An antibody Fv against aminoacrylate peracid reductase, mutation by mutation

The starting design is an antibody Fv that sits across a helix of bacterial aminoacrylate peracid reductase, reaching the target's N-terminal stretch and a nearby loop. Every structure and outcome here is predicted, and none comes from a binding measurement.

Target sequence: MERLNKSHRMSQIVMHGDTIYLAGQVCKDDTQDMKGQTQSVLDKIDAHLESVGSNKSKLLMVQIFVSDMSLVGQMNEVWDAWVDQNDPPARACVQAPFARPELLVEMVATAAI

Starting design: VH: EVQLVQSGAEVKKPGSSVKVSCKASGGNTRVLVISWVRQAPGQGLEWMGVIHATKGTTNYAQKFQGRVTITADESTSTAYMELSSLRSEDTAVYYCARLYLLFAELSSWGQGTLVTVSS VL: NFMLTQPHSVSESPGKTVTISCTRSSGSIRGSYVQWYQQRPGSAPTTVIYEDRTRPSGVPDRFSGSIDSSSNSASLTISGLKTEDEADYYCQSYDSSTGNLVFGGGTKLTVL

Here is the predicted structure of the unmutated complex.
Amino acid sequence: MERLNKSHRMSQIVMHGDTIYLAGQVCKDDTQDMKGQTQSVLDKIDAHLESVGSNKSKLLMVQIFVSDMSLVGQMNEVWDAWVDQNDPPARACVQAPFARPELLVEMVATAAI
Amino acid sequence: EVQLVQSGAEVKKPGSSVKVSCKASGGNTRVLVISWVRQAPGQGLEWMGVIHATKGTTNYAQKFQGRVTITADESTSTAYMELSSLRSEDTAVYYCARLYLLFAELSSWGQGTLVTVSS
Amino acid sequence: NFMLTQPHSVSESPGKTVTISCTRSSGSIRGSYVQWYQQRPGSAPTTVIYEDRTRPSGVPDRFSGSIDSSSNSASLTISGLKTEDEADYYCQSYDSSTGNLVFGGGTKLTVL
Repeated sequence: MERLNKSHRMSQIVMHGDTIYLAGQVCKDDTQDMKGQTQSVLDKIDAHLESVGSNKSKLLMVQIFVSDMSLVGQMNEVWDAWVDQNDPPARACVQAPFARPELLVEMVATAAI
Repeated sequence: EVQLVQSGAEVKKPGSSVKVSCKASGGNTRVLVISWVRQAPGQGLEWMGVIHATKGTTNYAQKFQGRVTITADESTSTAYMELSSLRSEDTAVYYCARLYLLFAELSSWGQGTLVTVSS
Repeated sequence: NFMLTQPHSVSESPGKTVTISCTRSSGSIRGSYVQWYQQRPGSAPTTVIYEDRTRPSGVPDRFSGSIDSSSNSASLTISGLKTEDEADYYCQSYDSSTGNLVFGGGTKLTVL
């Protein structure tokens, strides 16, 4: 088992066997709207997977949290443009409040190597 | 955690070249991005360049363009930095460090290799 | 590349708090992540803050990082200062226009 970018509270990446677990990803700039925040989250997922030799075509499950269900359409527009059309992951999308009120979206992803 | 072990100290004459090795072990070495940073005596950290070992792509600081060559051997998980046309001001400790691309963070550092250039 | 400017030296007494600044010369400090490294004499640097404010495992919680957009700067704050904190500290960021890492000039922290 391997853990990357550990802090006292968590790891950004945990690898066990052939499975990659990413910490929940939120945007870099929380002043952006839902489309900007979603793009930032997806870019971070791409970068994390690349750092361990994986990519979005190997995603297994993505749990999406949104702060406001009225914004799901905007999130889906960015998601649909990004997702691997041939190898999409399993997905769930639900509403949840975040510790920081500026956040609109968070994604928890697992992937294969 | 990736561990980086560098080759030993070197003494060189002006005009010659030096090649420092940096072997990665432990942790996930499947994708290695290795940056090189030097530090002259009493001075700060100076970024030299980077290699993405899997892609074979490099990027060098302009100051070293034309004098530095960074390479990697994936089969041995080893990166190399070669600096040519050495001058006395190239006397420094040379570090390799693993670059985590998302943050552009140097997450693991080698122990350093002292290169002394003296006539 | 932009420049990152740090004070050359800072000093403070044990138990007190010190803040080391890192000012970006052009483009926004929020344009890329800021890292902070600690270097003791004769040793390689080690990360004390990455991703602007995240502490790696093993770094005491008295180390914290912050970003101030109005001054276009990052700061490293060390509270409850201890003599073992005496070291050189470097901020580092990334210039996306060149693909280069950029280091600040370094700050020598003296604990008196």

Numbering is sequential along each chain. Binder residues are marked heavy or light, and unmarked residues belong to the target. Heavy Val31, heavy Tyr100 and heavy Leu102 lie along the helix, while salt bridges join heavy Lys55 to Glu50 and light Glu51 to Lys44.

With tyrosine in place of heavy Asn28, is the binder better, worse or equivalent? Equivalent, by prediction. This CDR-H1 asparagine rests against Glu2 and makes a backbone hydrogen bond to it. Tyrosine instead lies against Met15 and Val52 and hydrogen bonds to the Val52 backbone. The trade seems even, and the starting design stays.

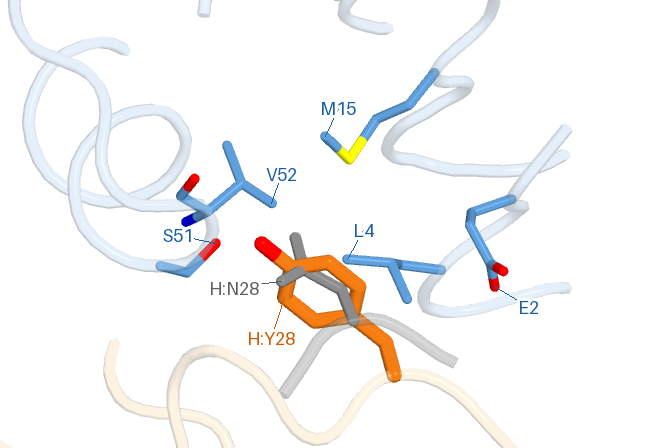
Tyrosine (orange) in place of heavy Asn28 (gray), with target Glu2, Met15 and Val52 (blue). Dashes in these pictures mark polar contacts in a single prediction; the text goes by what most predictions agree on, which may be fewer bonds.

If tyrosine in place of heavy Asn28 comes with glutamine in place of heavy Glu105, is the complex more or less stable? It is predicted to be more stable, and this variant becomes the best design so far. The ring now spans Glu2, Leu4, Met15 and Val52. Heavy position 105, in CDR-H3, only grazes Asn5 before and after. Since tyrosine alone makes no difference, removing the charge may help, by itself or together with the ring.

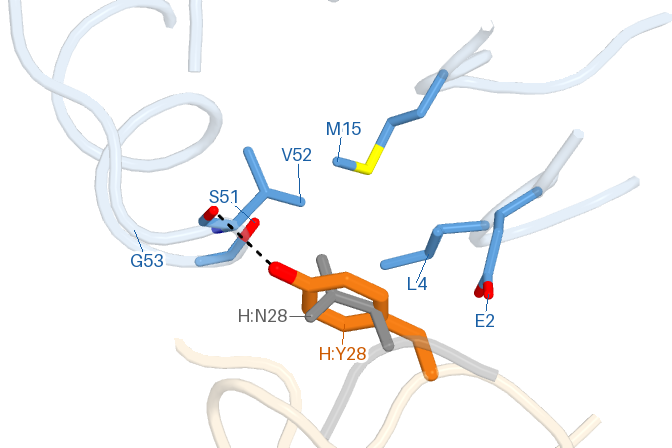
Tyrosine in place of heavy Asn28, with target Glu2, Leu4, Met15 and Val52.

Does binding suffer with phenylalanine in place of heavy Tyr100? No, it is expected to hold steady. Without its hydroxyl, this CDR-H3 ring loses its hydrogen bond to His48 and leaves Ser51, but keeps Asn5 and meets Leu4. Heavy Leu101 also reaches Glu50, which may help compensate. The mutation is not adopted.

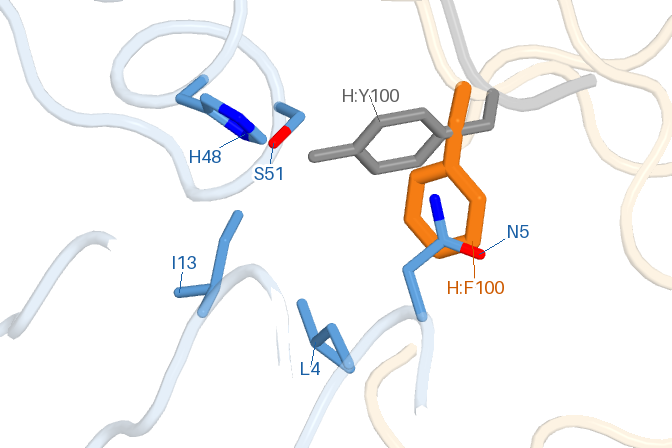
Phenylalanine in place of heavy Tyr100, with target Leu4, Asn5, His48 and Ser51.

Do lysine in place of heavy Gly27 and asparagine in place of heavy Val31 make a better, worse or equivalent binder? A far worse one, as modelled, so both are dropped. In CDR-H1, the glycine hardly reaches Glu2, while the valine sits against Ser51 and Val52. Losing that nonpolar contact could hurt, but the variant cannot be placed reliably on the target, and neither mutation can be singled out.

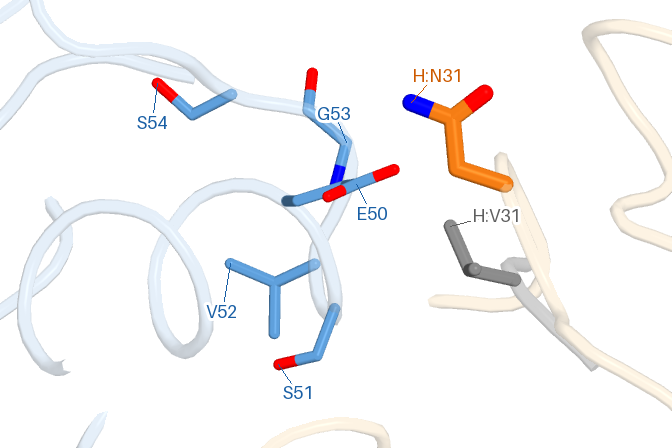
Asparagine in place of heavy Val31, with target Ser51 and Val52.

Is the complex more or less stable with valine in place of heavy Arg30? Less stable, the prediction says, so arginine stays. This CDR-H1 residue only brushes Met15 and Ile113, and the variant's binding position is uncertain. The contacts do not explain the loss.

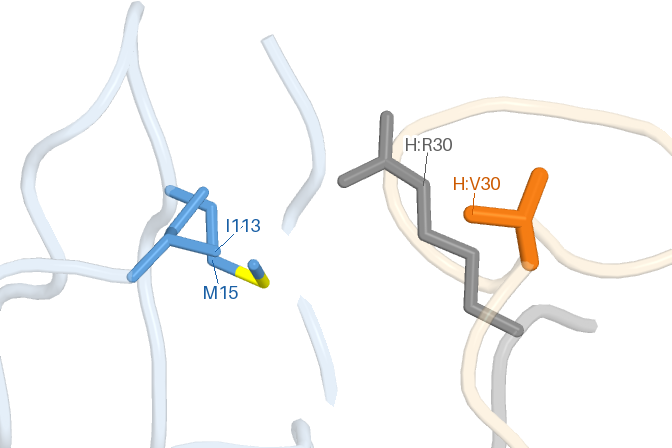
Valine in place of heavy Arg30, with target Met15 and Ile113.

Would histidine in place of heavy Lys55 harm binding? Yes, predicted binding suffers badly, and lysine is kept. It forms a salt bridge from CDR-H2 to Glu50. Histidine is shorter and mostly neutral, so it probably cannot sustain that pairing, though there is no dependable structure of the variant to check.

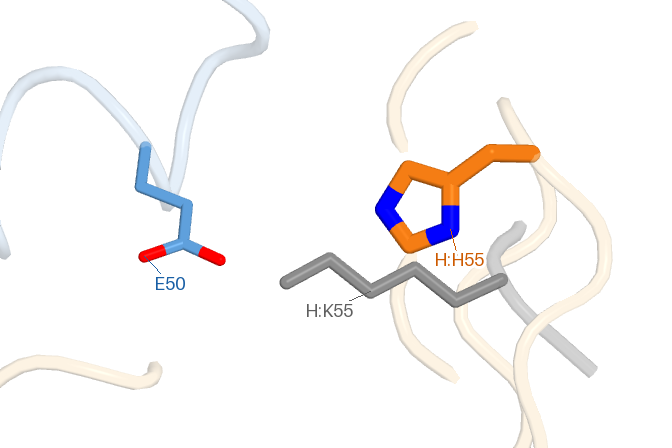
Histidine in place of heavy Lys55, with target Glu50.

Is the binder better, worse or equivalent with arginine in place of light Tyr50? It is computed to be equivalent, and tyrosine remains. From this framework position, both residues hydrogen bond to the backbone of Asn5, which may be why either serves. Arginine also leans on Asn5, and heavy Phe103 meets His48, without evident benefit.

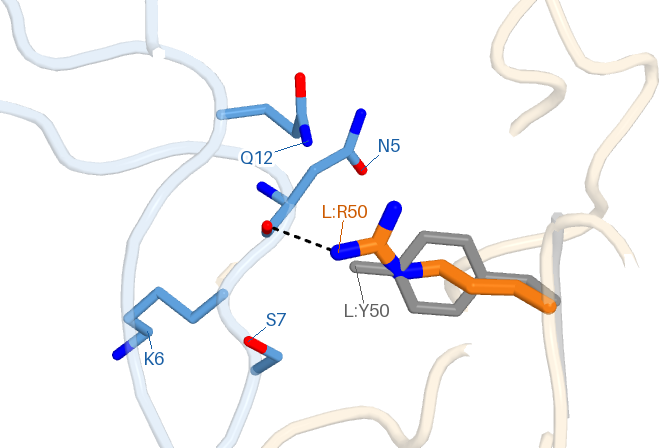
Arginine in place of light Tyr50, with target Asn5, Lys6, Ser7 and Gln12.

Does glutamine in place of heavy Leu102 leave the complex more or less stable? Far less stable in the prediction, so it is discarded. This CDR-H3 leucine nestles against Lys44, Ala47 and His48 on the helix. The variant gives no trustworthy arrangement, but a polar amide plausibly fits poorly over the alanine's methyl group.

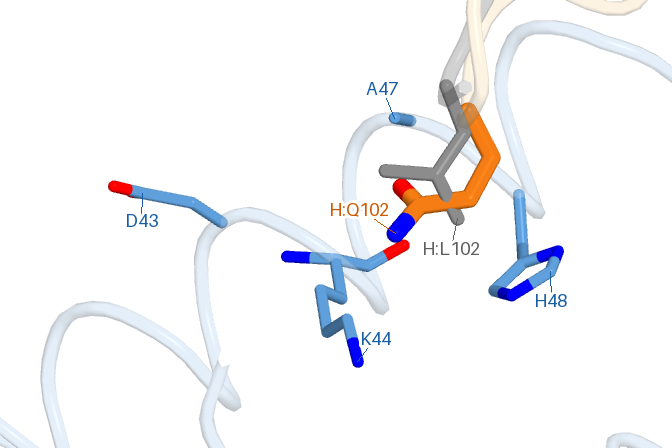
Glutamine in place of heavy Leu102, with target Lys44, Ala47 and His48.

With glutamine in place of light Arg55, does binding suffer? No, modelled binding is about the same. Either residue in this CDR-L2 position merely skims Ser7 and His8, so there seems little to gain or lose. The best design so far is unchanged.

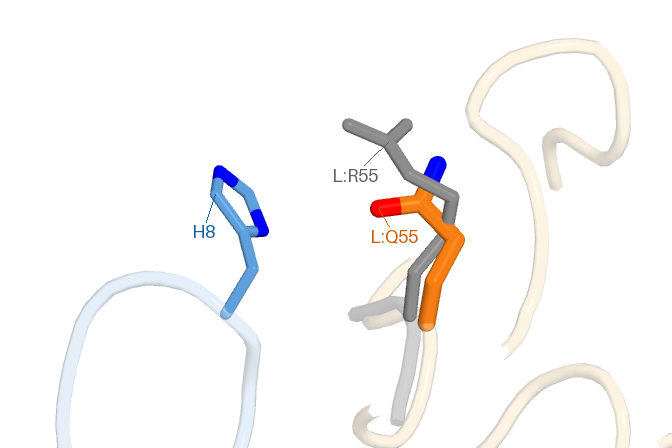
Glutamine in place of light Arg55, with target His8.

What about proline in place of heavy Leu102: better, worse or equivalent? The predicted binder is far better, and becomes the best design so far. Proline gives up Lys44 but holds Ala47 and His48. Around it, heavy Leu101 gains contact with Glu50, heavy Phe103 with His48, and heavy Gln105 hydrogen bonds to Asn5, although heavy Tyr100 leaves Ser51. Proline is compact and lacks glutamine's polar side chain, and its restricted backbone may set the loop in a shape that suits the helix.

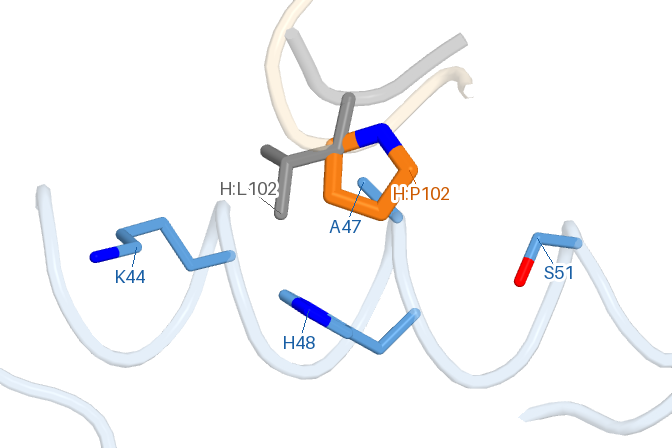
Proline in place of heavy Leu102, with target Lys44, Ala47 and His48.

On this background, is the complex more or less stable with phenylalanine in place of heavy Tyr100? More stable, as computed, and the mutation is carried forward. The hydrogen bond to His48 goes again, but now the ring adds Gln12 and Ile13 to its contact with Asn5. Heavy Tyr28 also settles against Glu2, and heavy Lys55 against Glu50. The same mutation is neutral in the earlier variant, so the nearby proline probably changes where the ring can sit.

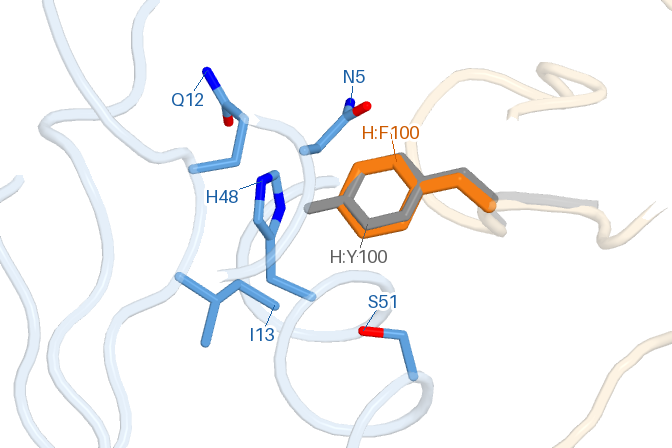
Phenylalanine in place of heavy Tyr100, with target Asn5, Gln12, Ile13 and His48.

Does tyrosine in place of heavy Gly27 cost any binding? Yes, binding is predicted to weaken, so glycine stays. The ring makes real contact with Glu2, which glycine scarcely reaches, but heavy Lys55 loses its snug fit against Glu50. The loop may need glycine's flexibility, an idea also consistent with the earlier variant carrying lysine here.

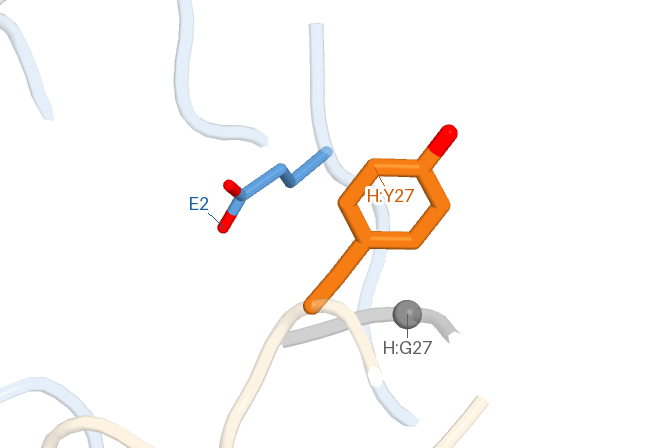
Tyrosine in place of heavy Gly27, with target Glu2.

Does threonine in place of light Tyr33 give a better, worse or equivalent binder? Far worse, by prediction, and it is rejected. In the best design so far, this CDR-L1 tyrosine lies against Lys28 and Lys44 and hydrogen bonds to the latter. Threonine, apparently too short, only grazes Lys28. The fit of heavy Lys55 against Glu50 loosens too.

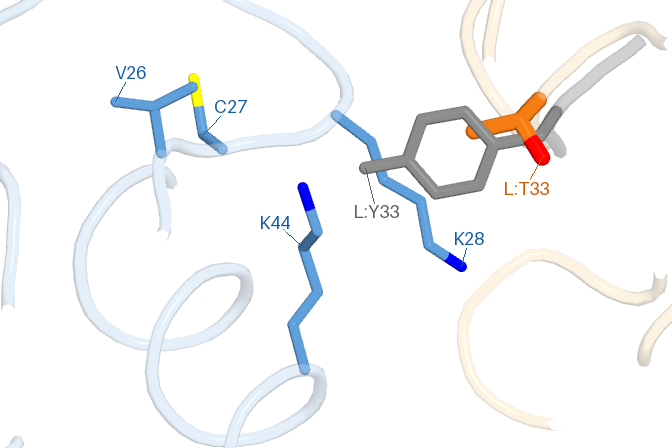
Threonine in place of light Tyr33, with target Lys28 and Lys44.

With phenylalanine in place of heavy Pro102 and tyrosine in place of light Pro56, is the complex more or less stable? The modelled complex is far less stable, and both prolines stay. Phenylalanine finds no consistent contact where proline meets Ala47 and His48, while heavy Phe100 loses Gln12 and heavy Leu101 loses Glu50. Light position 56, in CDR-L2, remains at the fringe near Lys6 and Ser7. A disturbed CDR-H3 is a plausible cause, but neither mutation is tested alone.

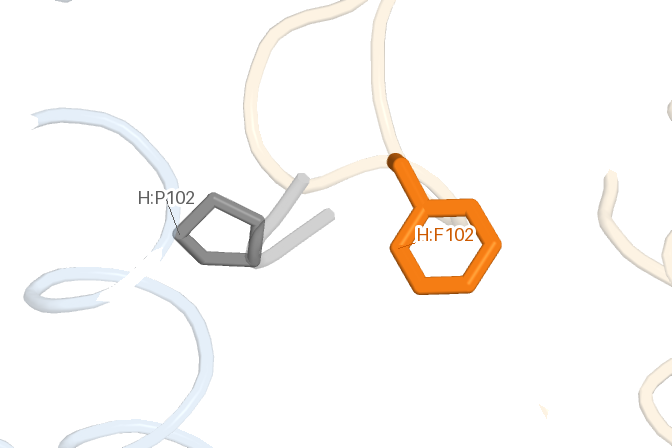
Phenylalanine in place of heavy Pro102, with the old binder laid onto the new pose and no target residue close enough to draw.

Would binding suffer with glycine in place of heavy Val31? Yes, it is expected to, and valine is retained. Valine's close contact with Ser51 and Val52 dwindles to a faint touch, and heavy Tyr28 loses Leu4. Heavy Arg98 and heavy Phe100 pick up contacts with Ser51, but these seem not to replace the missing side chain.

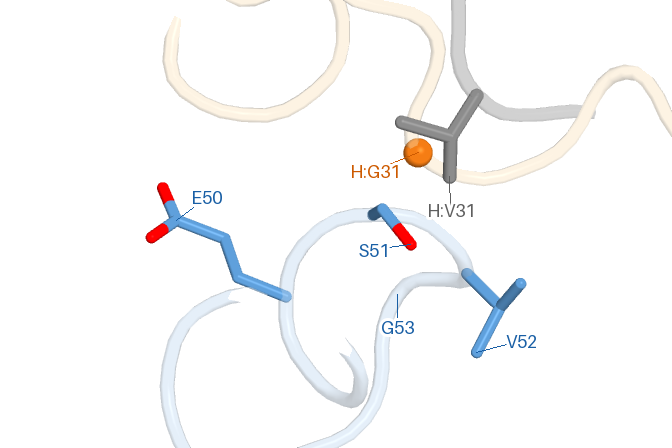
Glycine in place of heavy Val31, with target Glu50, Ser51, Val52 and Gly53.

The best design overall carries tyrosine in place of heavy Asn28, phenylalanine in place of heavy Tyr100, proline in place of heavy Leu102 and glutamine in place of heavy Glu105. It is predicted to bind far better than the start, with a confidently modelled interface.

Final design: VH: EVQLVQSGAEVKKPGSSVKVSCKASGGYTRVLVISWVRQAPGQGLEWMGVIHATKGTTNYAQKFQGRVTITADESTSTAYMELSSLRSEDTAVYYCARLFLPFAQLSSWGQGTLVTVSS VL: NFMLTQPHSVSESPGKTVTISCTRSSGSIRGSYVQWYQQRPGSAPTTVIYEDRTRPSGVPDRFSGSIDSSSNSASLTISGLKTEDEADYYCQSYDSSTGNLVFGGGTKLTVL

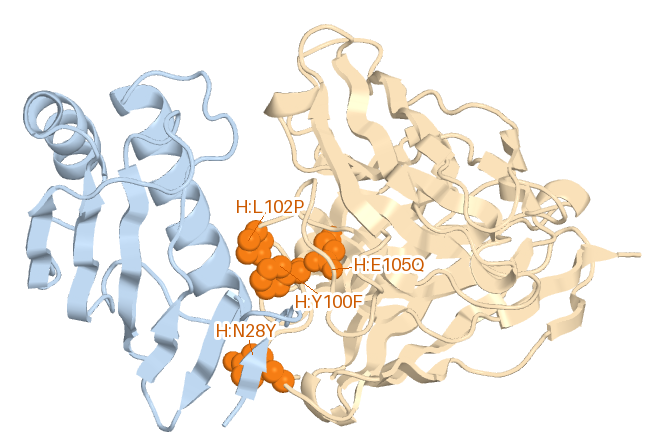
The whole final complex, with the target pale blue, the binder pale orange and the side chains that differ from the start as orange spheres.

Against this target, the predictions favor a largely nonpolar CDR-H3 fitted to the helix. Compact proline at heavy 102 covers Ala47 and His48, flanked by heavy Leu101 and heavy Phe103. With that proline present, phenylalanine at heavy 100 is preferred, reaching Gln12 and Ile13. At the helix's end, valine suits heavy 31, and tyrosine at heavy 28 is favored in combination with neutral glutamine at heavy 105.

They also favor partners for the target's charged side chains: lysine at heavy 55 for Glu50, and a long, hydrogen-bonding aromatic at light 33 for Lys28 and Lys44. Light Glu51 pairs with Lys44 too, though no variant tests it. Light positions 50 and 55 tolerate the mutations tried.

The predictions argue against glutamine at heavy 102, shorter side chains at heavy 31, heavy 55 or light 33, bulk at heavy 27, and valine at heavy 30. The glycine and arginine at those last positions hardly meet the target, a reminder that a residue with little contact is not always free to change.